# Redesigning a minibinder against a cyanobacterial lysozyme inhibitor domain

A phenylalanine, set in a strand between a serine and a glutamate, is the landmark of the site explored here. The target is a C-type lysozyme inhibitor domain-containing protein from Cyanophyceae, and the sequence shown may be just one domain of it. The binder is an 87-residue minibinder.

Target sequence: MINNPGAILPESSDSGFIKCNNDEIAIPKNTPVTVLNGNGKRTYSAFINNSLSDITLVLEDKSKAAINKGIVLKPNGSFEITSINLYKGKVSVISAQNSRLSFVECSE

Starting binder: DDEGNLKVRMLRNGIYVNAIAAYTDDNGNKYLMVATLRLENGKLKEAEEPQYLVQEKGKIDFKLIKESELPPKARRAMRRFLKRLLQ

Folding the sequences together gives this model.
Amino acid sequence: MINNPGAILPESSDSGFIKCNNDEIAIPKNTPVTVLNGNGKRTYSAFINNSLSDITLVLEDKSKAAINKGIVLKPNGSFEITSINLYKGKVSVISAQNSRLSFVECSE
Amino acid sequence: DDEGNLKVRMLRNGIYVNAIAAYTDDNGNKYLMVATLRLENGKLKEAEEPQYLVQEKGKIDFKLIKESELPPKARRAMRRFLKRLLQ
Repeated sequence: MINNPGAILPESSDSGFIKCNNDEIAIPKNTPVTVLNGNGKRTYSAFINNSLSDITLVLEDKSKAAINKGIVLKPNGSFEITSINLYKGKVSVISAQNSRLSFVECSE
Repeated sequence: DDEGNLKVRMLRNGIYVNAIAAYTDDNGNKYLMVATLRLENGKLKEAEEPQYLVQEKGKIDFKLIKESELPPKARRAMRRFLKRLLQ
């Protein structure tokens, strides 16, 4: 977290940005995992692949997660949900190898 | 101008740059281009094949699509944006 180069600071047009939660989750080989549940108050999220294998991230329920059929995060690659692509639904992941994903979710 | 319909965001994480472009068509469908670039010797390189997604009006989820499924205006704007990043 404190070693996240390029510090991902949420962009806000007002002061509604008051709570962020950070975590890391293990992704067992070939097993879909829910990273974030739906959250109508979400204003920002970021995801960082902290492993040596690709992670496929989908902006859908985990039942729709399939390897390489989504946003592919290379090792140390990242993805953001911000005001321009704001998405308040479930975020799910799958990987062909045991892997790890760091993430943050901020809410109003 | 041409970029009035395309909203873009770039964030750097280490040697990677996450570039996102969002386009909303006249029917309310939202399209995304997601590009992961690598910074090498001061230049952005190795644009992996970009991933494209659509959120249909009234639906919550974004679904993966091919570049050929983008509206022509979105595809042109997104290609122009990506080309500028790689120079």

Every structure and outcome here is computed, and none has been tested at the bench.

That phenylalanine is the target's Phe79. The starting binder lays its strands across it and over nearby Ile71, Asn76, Glu80, Ile84 and Asn85, while a binder loop reaches Leu59 and Tyr87. In each round, a script makes one mutation in the running best, and the variant is compared with that design.

## Round 1: N13E

Asn13, in the binder's first strand, hydrogen bonds to the backbone of the target's Asn76. What happens if it becomes glutamate?

Prediction: The mutation is expected to hurt, and the starting design stays. The variant cannot be placed on the target with confidence. Glutamate is longer, charged and unable to donate a hydrogen bond, any of which might suit this spot poorly.

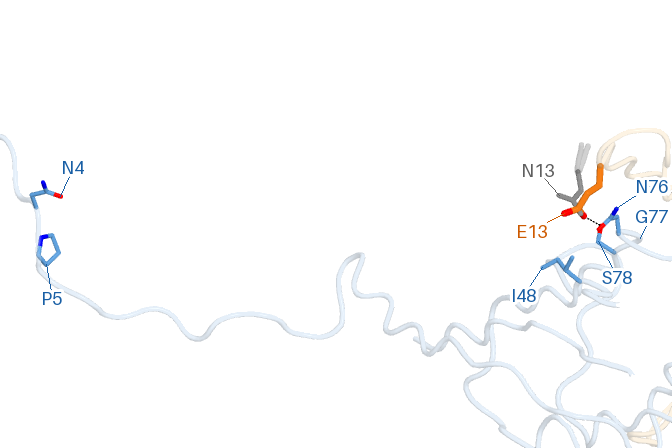
N13E near the target's Asn76, Gly77 and Ser78, with the old side chain gray, the new one orange and target residues blue. Each close-up shows one of several predicted models, with close polar atoms joined by dashes; the text counts only contacts that most of the models share.

## Round 2: F62K

The binder's Phe62 sits in a loop, pairs backbone to backbone with the target's Leu59, and rests against Leu59 and Tyr87. How does lysine fare here?

Prediction: F62K is predicted to weaken binding and is dropped. No reliable complex emerges. A flexible, charged chain is probably a poor substitute for a flat ring between greasy neighbors.

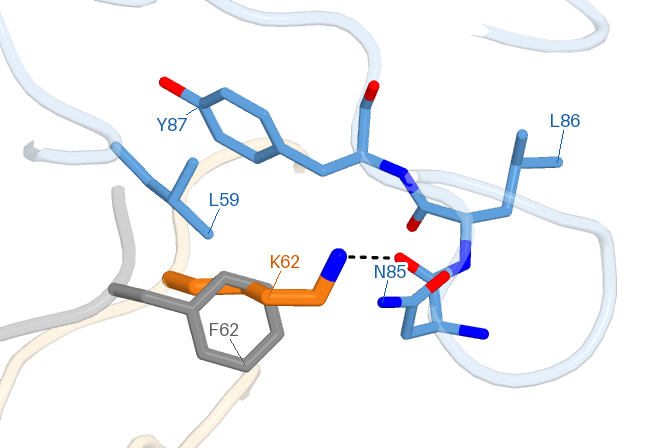
F62K with the target's Leu59 and Tyr87.

## Round 3: N18Q

Asn18, in the binder's second strand, touches the target's Ser78. What does glutamine, one methylene longer, do?

Prediction: It is predicted to strengthen binding, and N18Q joins the running best. Gln18 hydrogen bonds to the backbone of Ser78 and touches both Ser78 and Phe79. Elsewhere, the binder's Gln51 meets the target's Gly70, while the binder's Ile20 loses touch with Glu80. The extra length likely brings the amide within reach of the target's main chain.

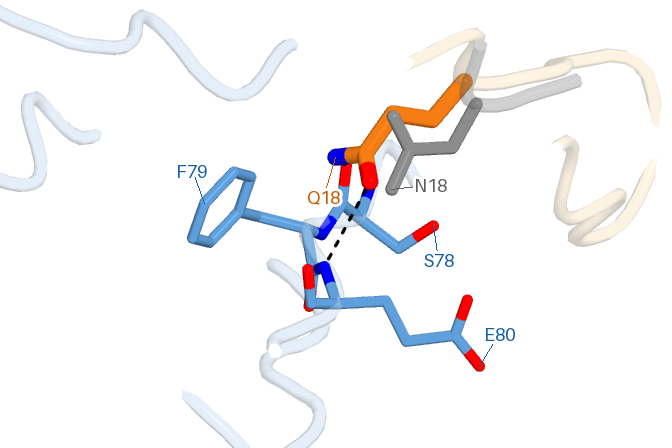
N18Q beside the target's Ser78, Phe79 and Glu80.

## Round 4: L32K

Leu32, in the binder's third strand, leans on the target's Asn85. What is the effect of lysine?

Prediction: This variant is far inferior by the score and is set aside. Its position on the target is uncertain. Although Asn85 is polar, leucine may be supplying a snug nonpolar surface where a charge is costly to bury.

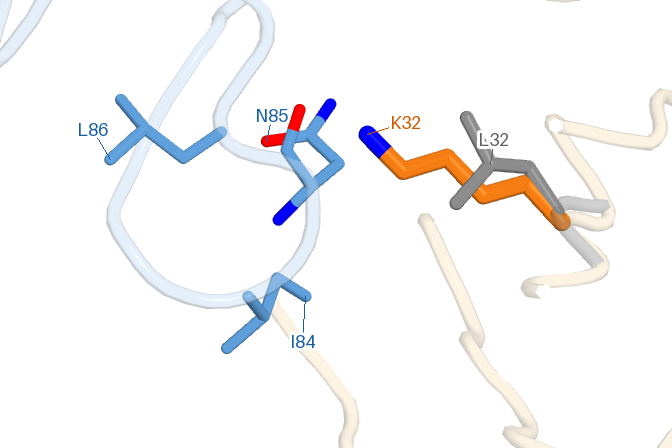
L32K overlaid on the earlier design's pose, near the target's Ile84, Asn85 and Leu86.

## Round 5: L53Q

The binder's Leu53, in its fifth strand, lies against the target's Ile71. How does glutamine compare?

Prediction: L53Q is predicted to diminish binding sharply, so leucine stays. There is no trustworthy pose to inspect. Leucine against isoleucine is a classic hydrophobic pairing, and an amide would presumably give up water there with nothing to bond to in return.

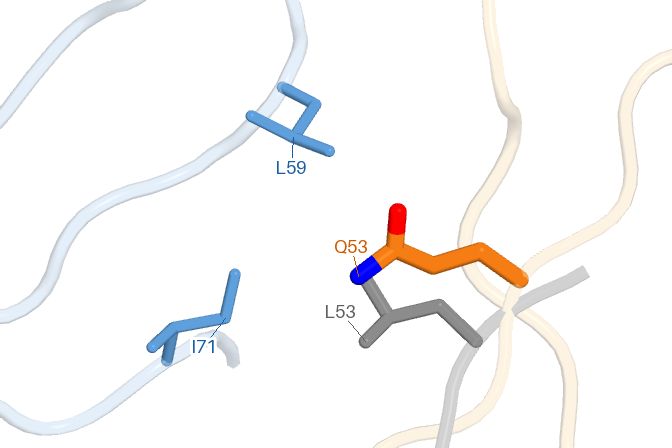
L53Q with the target's Leu59 and Ile71.

## Round 6: F62L

Back in the binder's loop, Phe62 contacts the target's Leu59 and Tyr87. What if the replacement is leucine?

Prediction: The change is predicted to be strongly deleterious and is not kept. Again the docking is uncertain. With lysine and leucine both losing, the position seems to need the size or flatness of the ring, beyond simple greasiness. The contacts do not explain why leucine takes the larger loss.

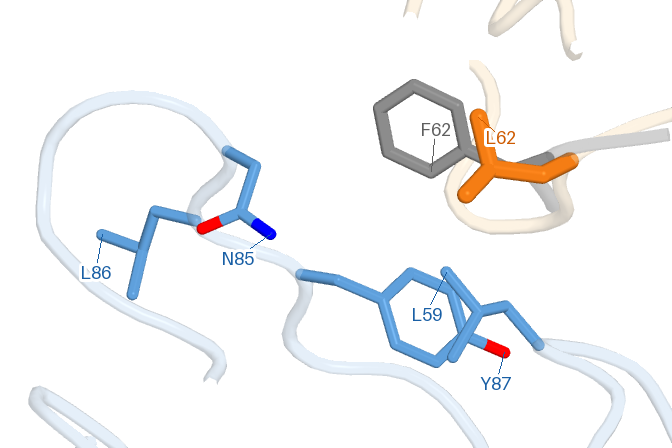
F62L superimposed on the earlier design's pose, with the target's Leu59 and Tyr87.

## Round 7: Q18A

The binder's Gln18 bonds to the backbone of the target's Ser78 and touches Phe79. What follows from trimming it to alanine?

Prediction: Q18A is expected to hurt a great deal, and glutamine remains. The variant finds no convincing placement. Alanine has neither the reach nor the amide, which fits the idea that a long polar side chain serves this position best.

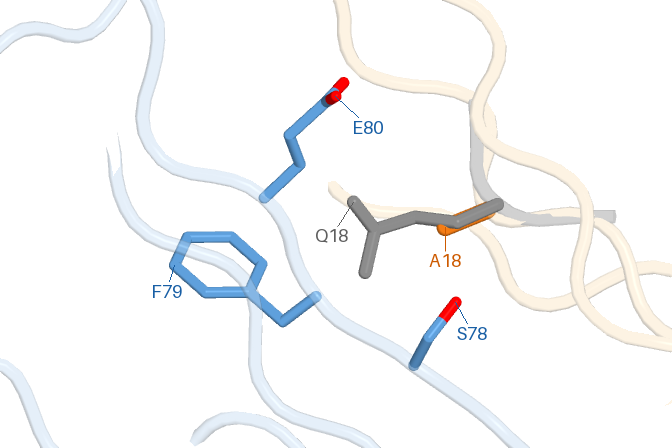
Q18A laid over the earlier design's pose, beside the target's Ser78, Phe79 and Glu80.

## Round 8: I20L

Ile20, in the binder's second strand, nestles against the target's Phe79 and Asn85. Does its isomer leucine behave differently?

Prediction: Leucine is inferior by the score, so Ile20 stays. The modelled complex is unreliable. Because the two are the same size, shape is the likely issue: isoleucine branches next to the backbone, which suits strands and may fit better against Phe79.

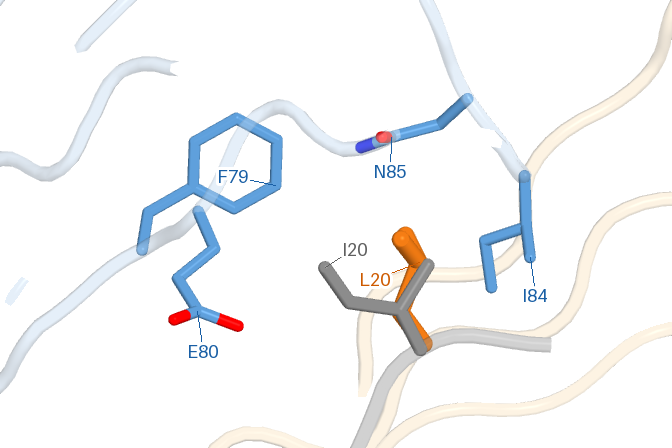
I20L among the target's Phe79, Glu80, Ile84 and Asn85.

## Round 9: N13S

The binder's Asn13 still bonds to the main chain of the target's Asn76. What does serine do in its place?

Prediction: N13S is predicted to boost binding substantially and is carried forward with N18Q. Ser13 keeps the hydrogen bond to Asn76, while the binder's Asp61 loses one to the target's Tyr87. The contacts alone do not account for so large a gain, but a smaller residue may make the same bond with less crowding.

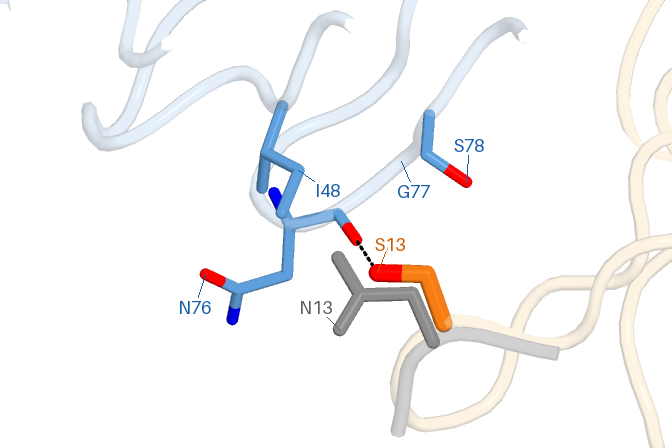
N13S next to the target's Asn76, Gly77 and Ser78.

## Round 10: S13Q

Ser13 now makes the binder's hydrogen bond to the target's Asn76 backbone. How does glutamine do here?

Prediction: It is predicted to weaken binding greatly, and serine is retained. Gln13 touches Ser78 but loses the bond to Asn76. The binder's Tyr16 parts from the target's Gly77, and its Asp61 regains the bond to Tyr87. The length that seems useful at position 18 probably overshoots here.

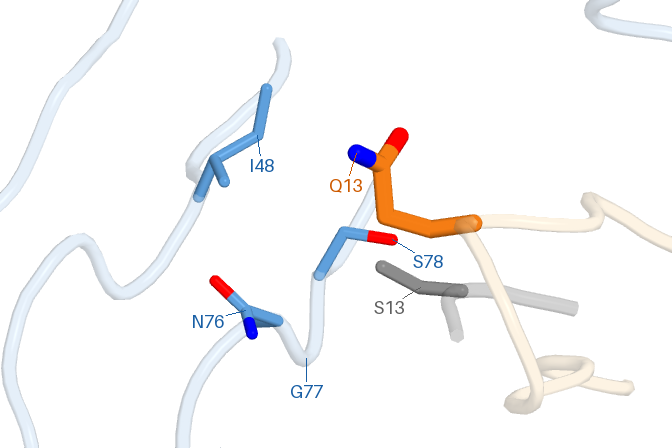
S13Q with the target's Asn76, Gly77 and Ser78.

## Round 11: S13H

The same binder serine, bonded to the target's Asn76, becomes histidine. What does a ring bring?

Prediction: S13H is far inferior by the score and is discarded. His13 touches the target's Ile48 and Asn76, and the binder's Tyr16 picks up Pro75 and Asn76, but the backbone hydrogen bond is gone. Taken together, the variants at position 13 suggest that a compact polar residue making that bond is worth more than added contact.

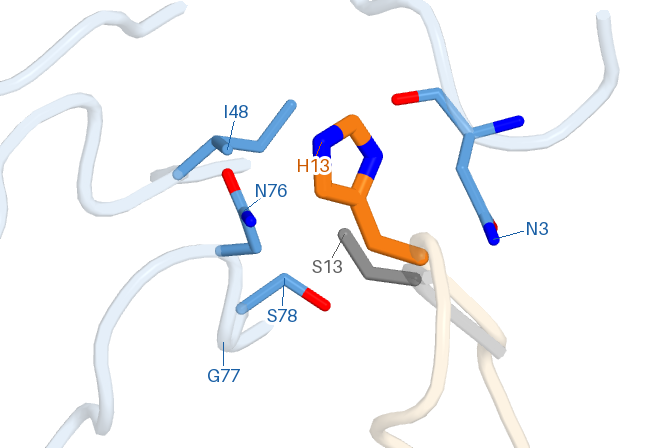
S13H near the target's Ile48, Asn76 and Ser78.

## Round 12: I20S

In the running best, the binder's Ile20 touches the target's Phe79, Ile84 and Asn85. What comes of serine here?

Prediction: The mutation is predicted to be highly deleterious and is left behind. No dependable pose results. Serine likely leaves a polar gap in a largely hydrophobic patch, consistent with a heavier loss than leucine's.

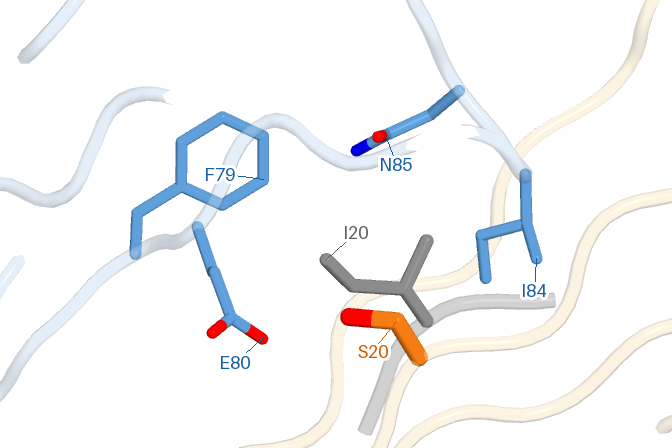
I20S with the target's Phe79, Ile84 and Asn85.

## Round 13: D61E

Asp61, in a binder loop, touches the target's Glu60, putting like charges close together. What does lengthening it to glutamate do?

Prediction: D61E is expected to hurt badly, so aspartate stays. Glu61 has the same contact and the same charge conflict with Glu60. The longer side chain might sharpen the repulsion, but the contacts do not explain the size of the drop.

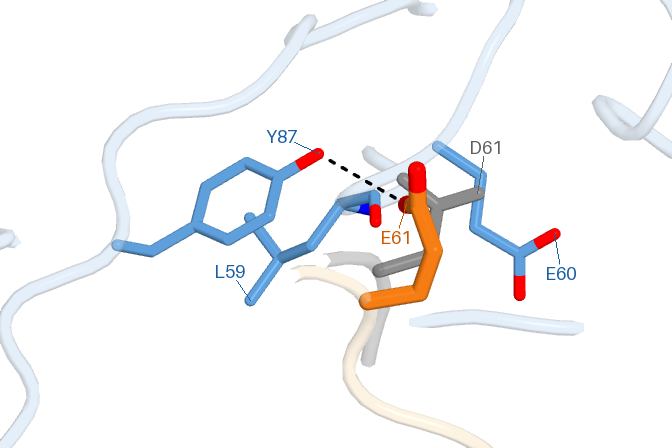
D61E beside the target's Leu59, Glu60 and Tyr87.

## Round 14: L32N

The binder's Leu32 rests on the target's Asn85. How does it go with asparagine facing asparagine?

Prediction: The swap is predicted to diminish binding markedly and is rejected. The binder's placement is again in doubt. Both a charged and a neutral polar replacement lose here, suggesting that leucine's nonpolar bulk matters, either at the interface or within the binder's own fold.

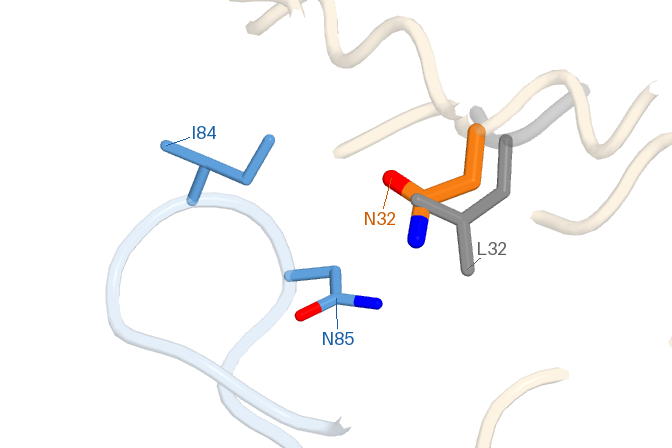
L32N with the target's Ile84 and Asn85.

## Round 15: K7R

Lys7, in the binder's first strand, lies along the target's Ile84. What changes with arginine?

Prediction: K7R is predicted to be neutral, and the running best keeps lysine. Arg7 also touches Ile84, and the binder's Gln18 gains a hydrogen bond to the target's Glu80 backbone without a clear benefit. Either residue can probably offer its hydrocarbon stalk to the isoleucine.

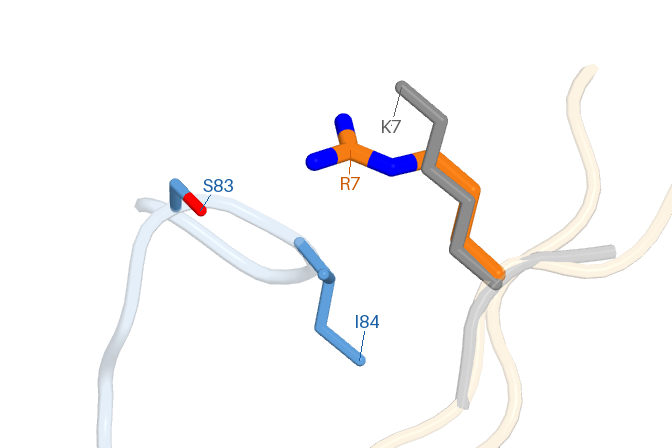
K7R near the target's Ser83 and Ile84.

## Round 16: Q51R

Gln51, in the binder's fifth strand, touches the target's Gly70 and Ile71. What does arginine do there?

Prediction: Q51R is predicted to strengthen binding considerably and enters the running best. Arg51 gives up Ile71, stays against Gly70, and hydrogen bonds to the backbone of Asn68 and Gly70. Its long reach and donor-rich tip likely suit the main-chain carbonyls of this target loop.

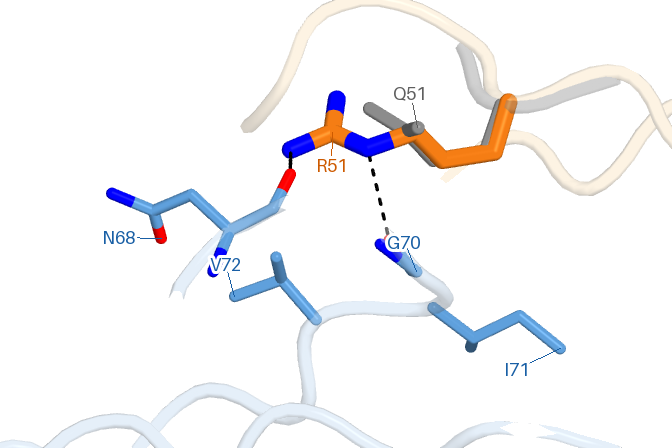
Q51R with the target's Asn68, Gly70 and Ile71.

## The resulting design

The best design overall carries N13S, N18Q and Q51R. It is far superior to the start by the score, and its interface is predicted with confidence.

Final binder: DDEGNLKVRMLRSGIYVQAIAAYTDDNGNKYLMVATLRLENGKLKEAEEPRYLVQEKGKIDFKLIKESELPPKARRAMRRFLKRLLQ

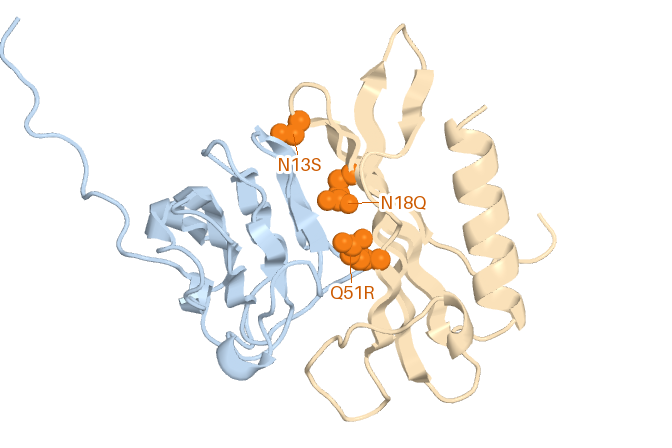
The whole final complex, with the target pale blue, the binder pale orange and the side chains that differ from the start as orange spheres.

## What this target wants from a binder

The predictions favor polar side chains sized to reach the target's backbone. That means a small serine at binder position 13 for Asn76, a longer glutamine at 18 for Ser78, and arginine at 51 for Asn68 and Gly70.

They also favor well-fitted hydrophobic residues: isoleucine at binder position 20 against Phe79 and Ile84, leucine at 32 against Asn85, leucine at 53 against Ile71, and phenylalanine at 62 against Leu59 and Tyr87. Position 7 accepts lysine or arginine. The final model also has salt bridges from the binder's Arg9 and Glu48 to the target's Glu80 and Lys74, respectively, though no round tests them.

The predictions argue against long or bulky residues at binder position 13, alanine at 18, and a longer acid at 61 beside the target's Glu60. They also disfavor polar or charged replacements at the hydrophobic positions, and even leucine is expected to weaken binding at 20 and 62.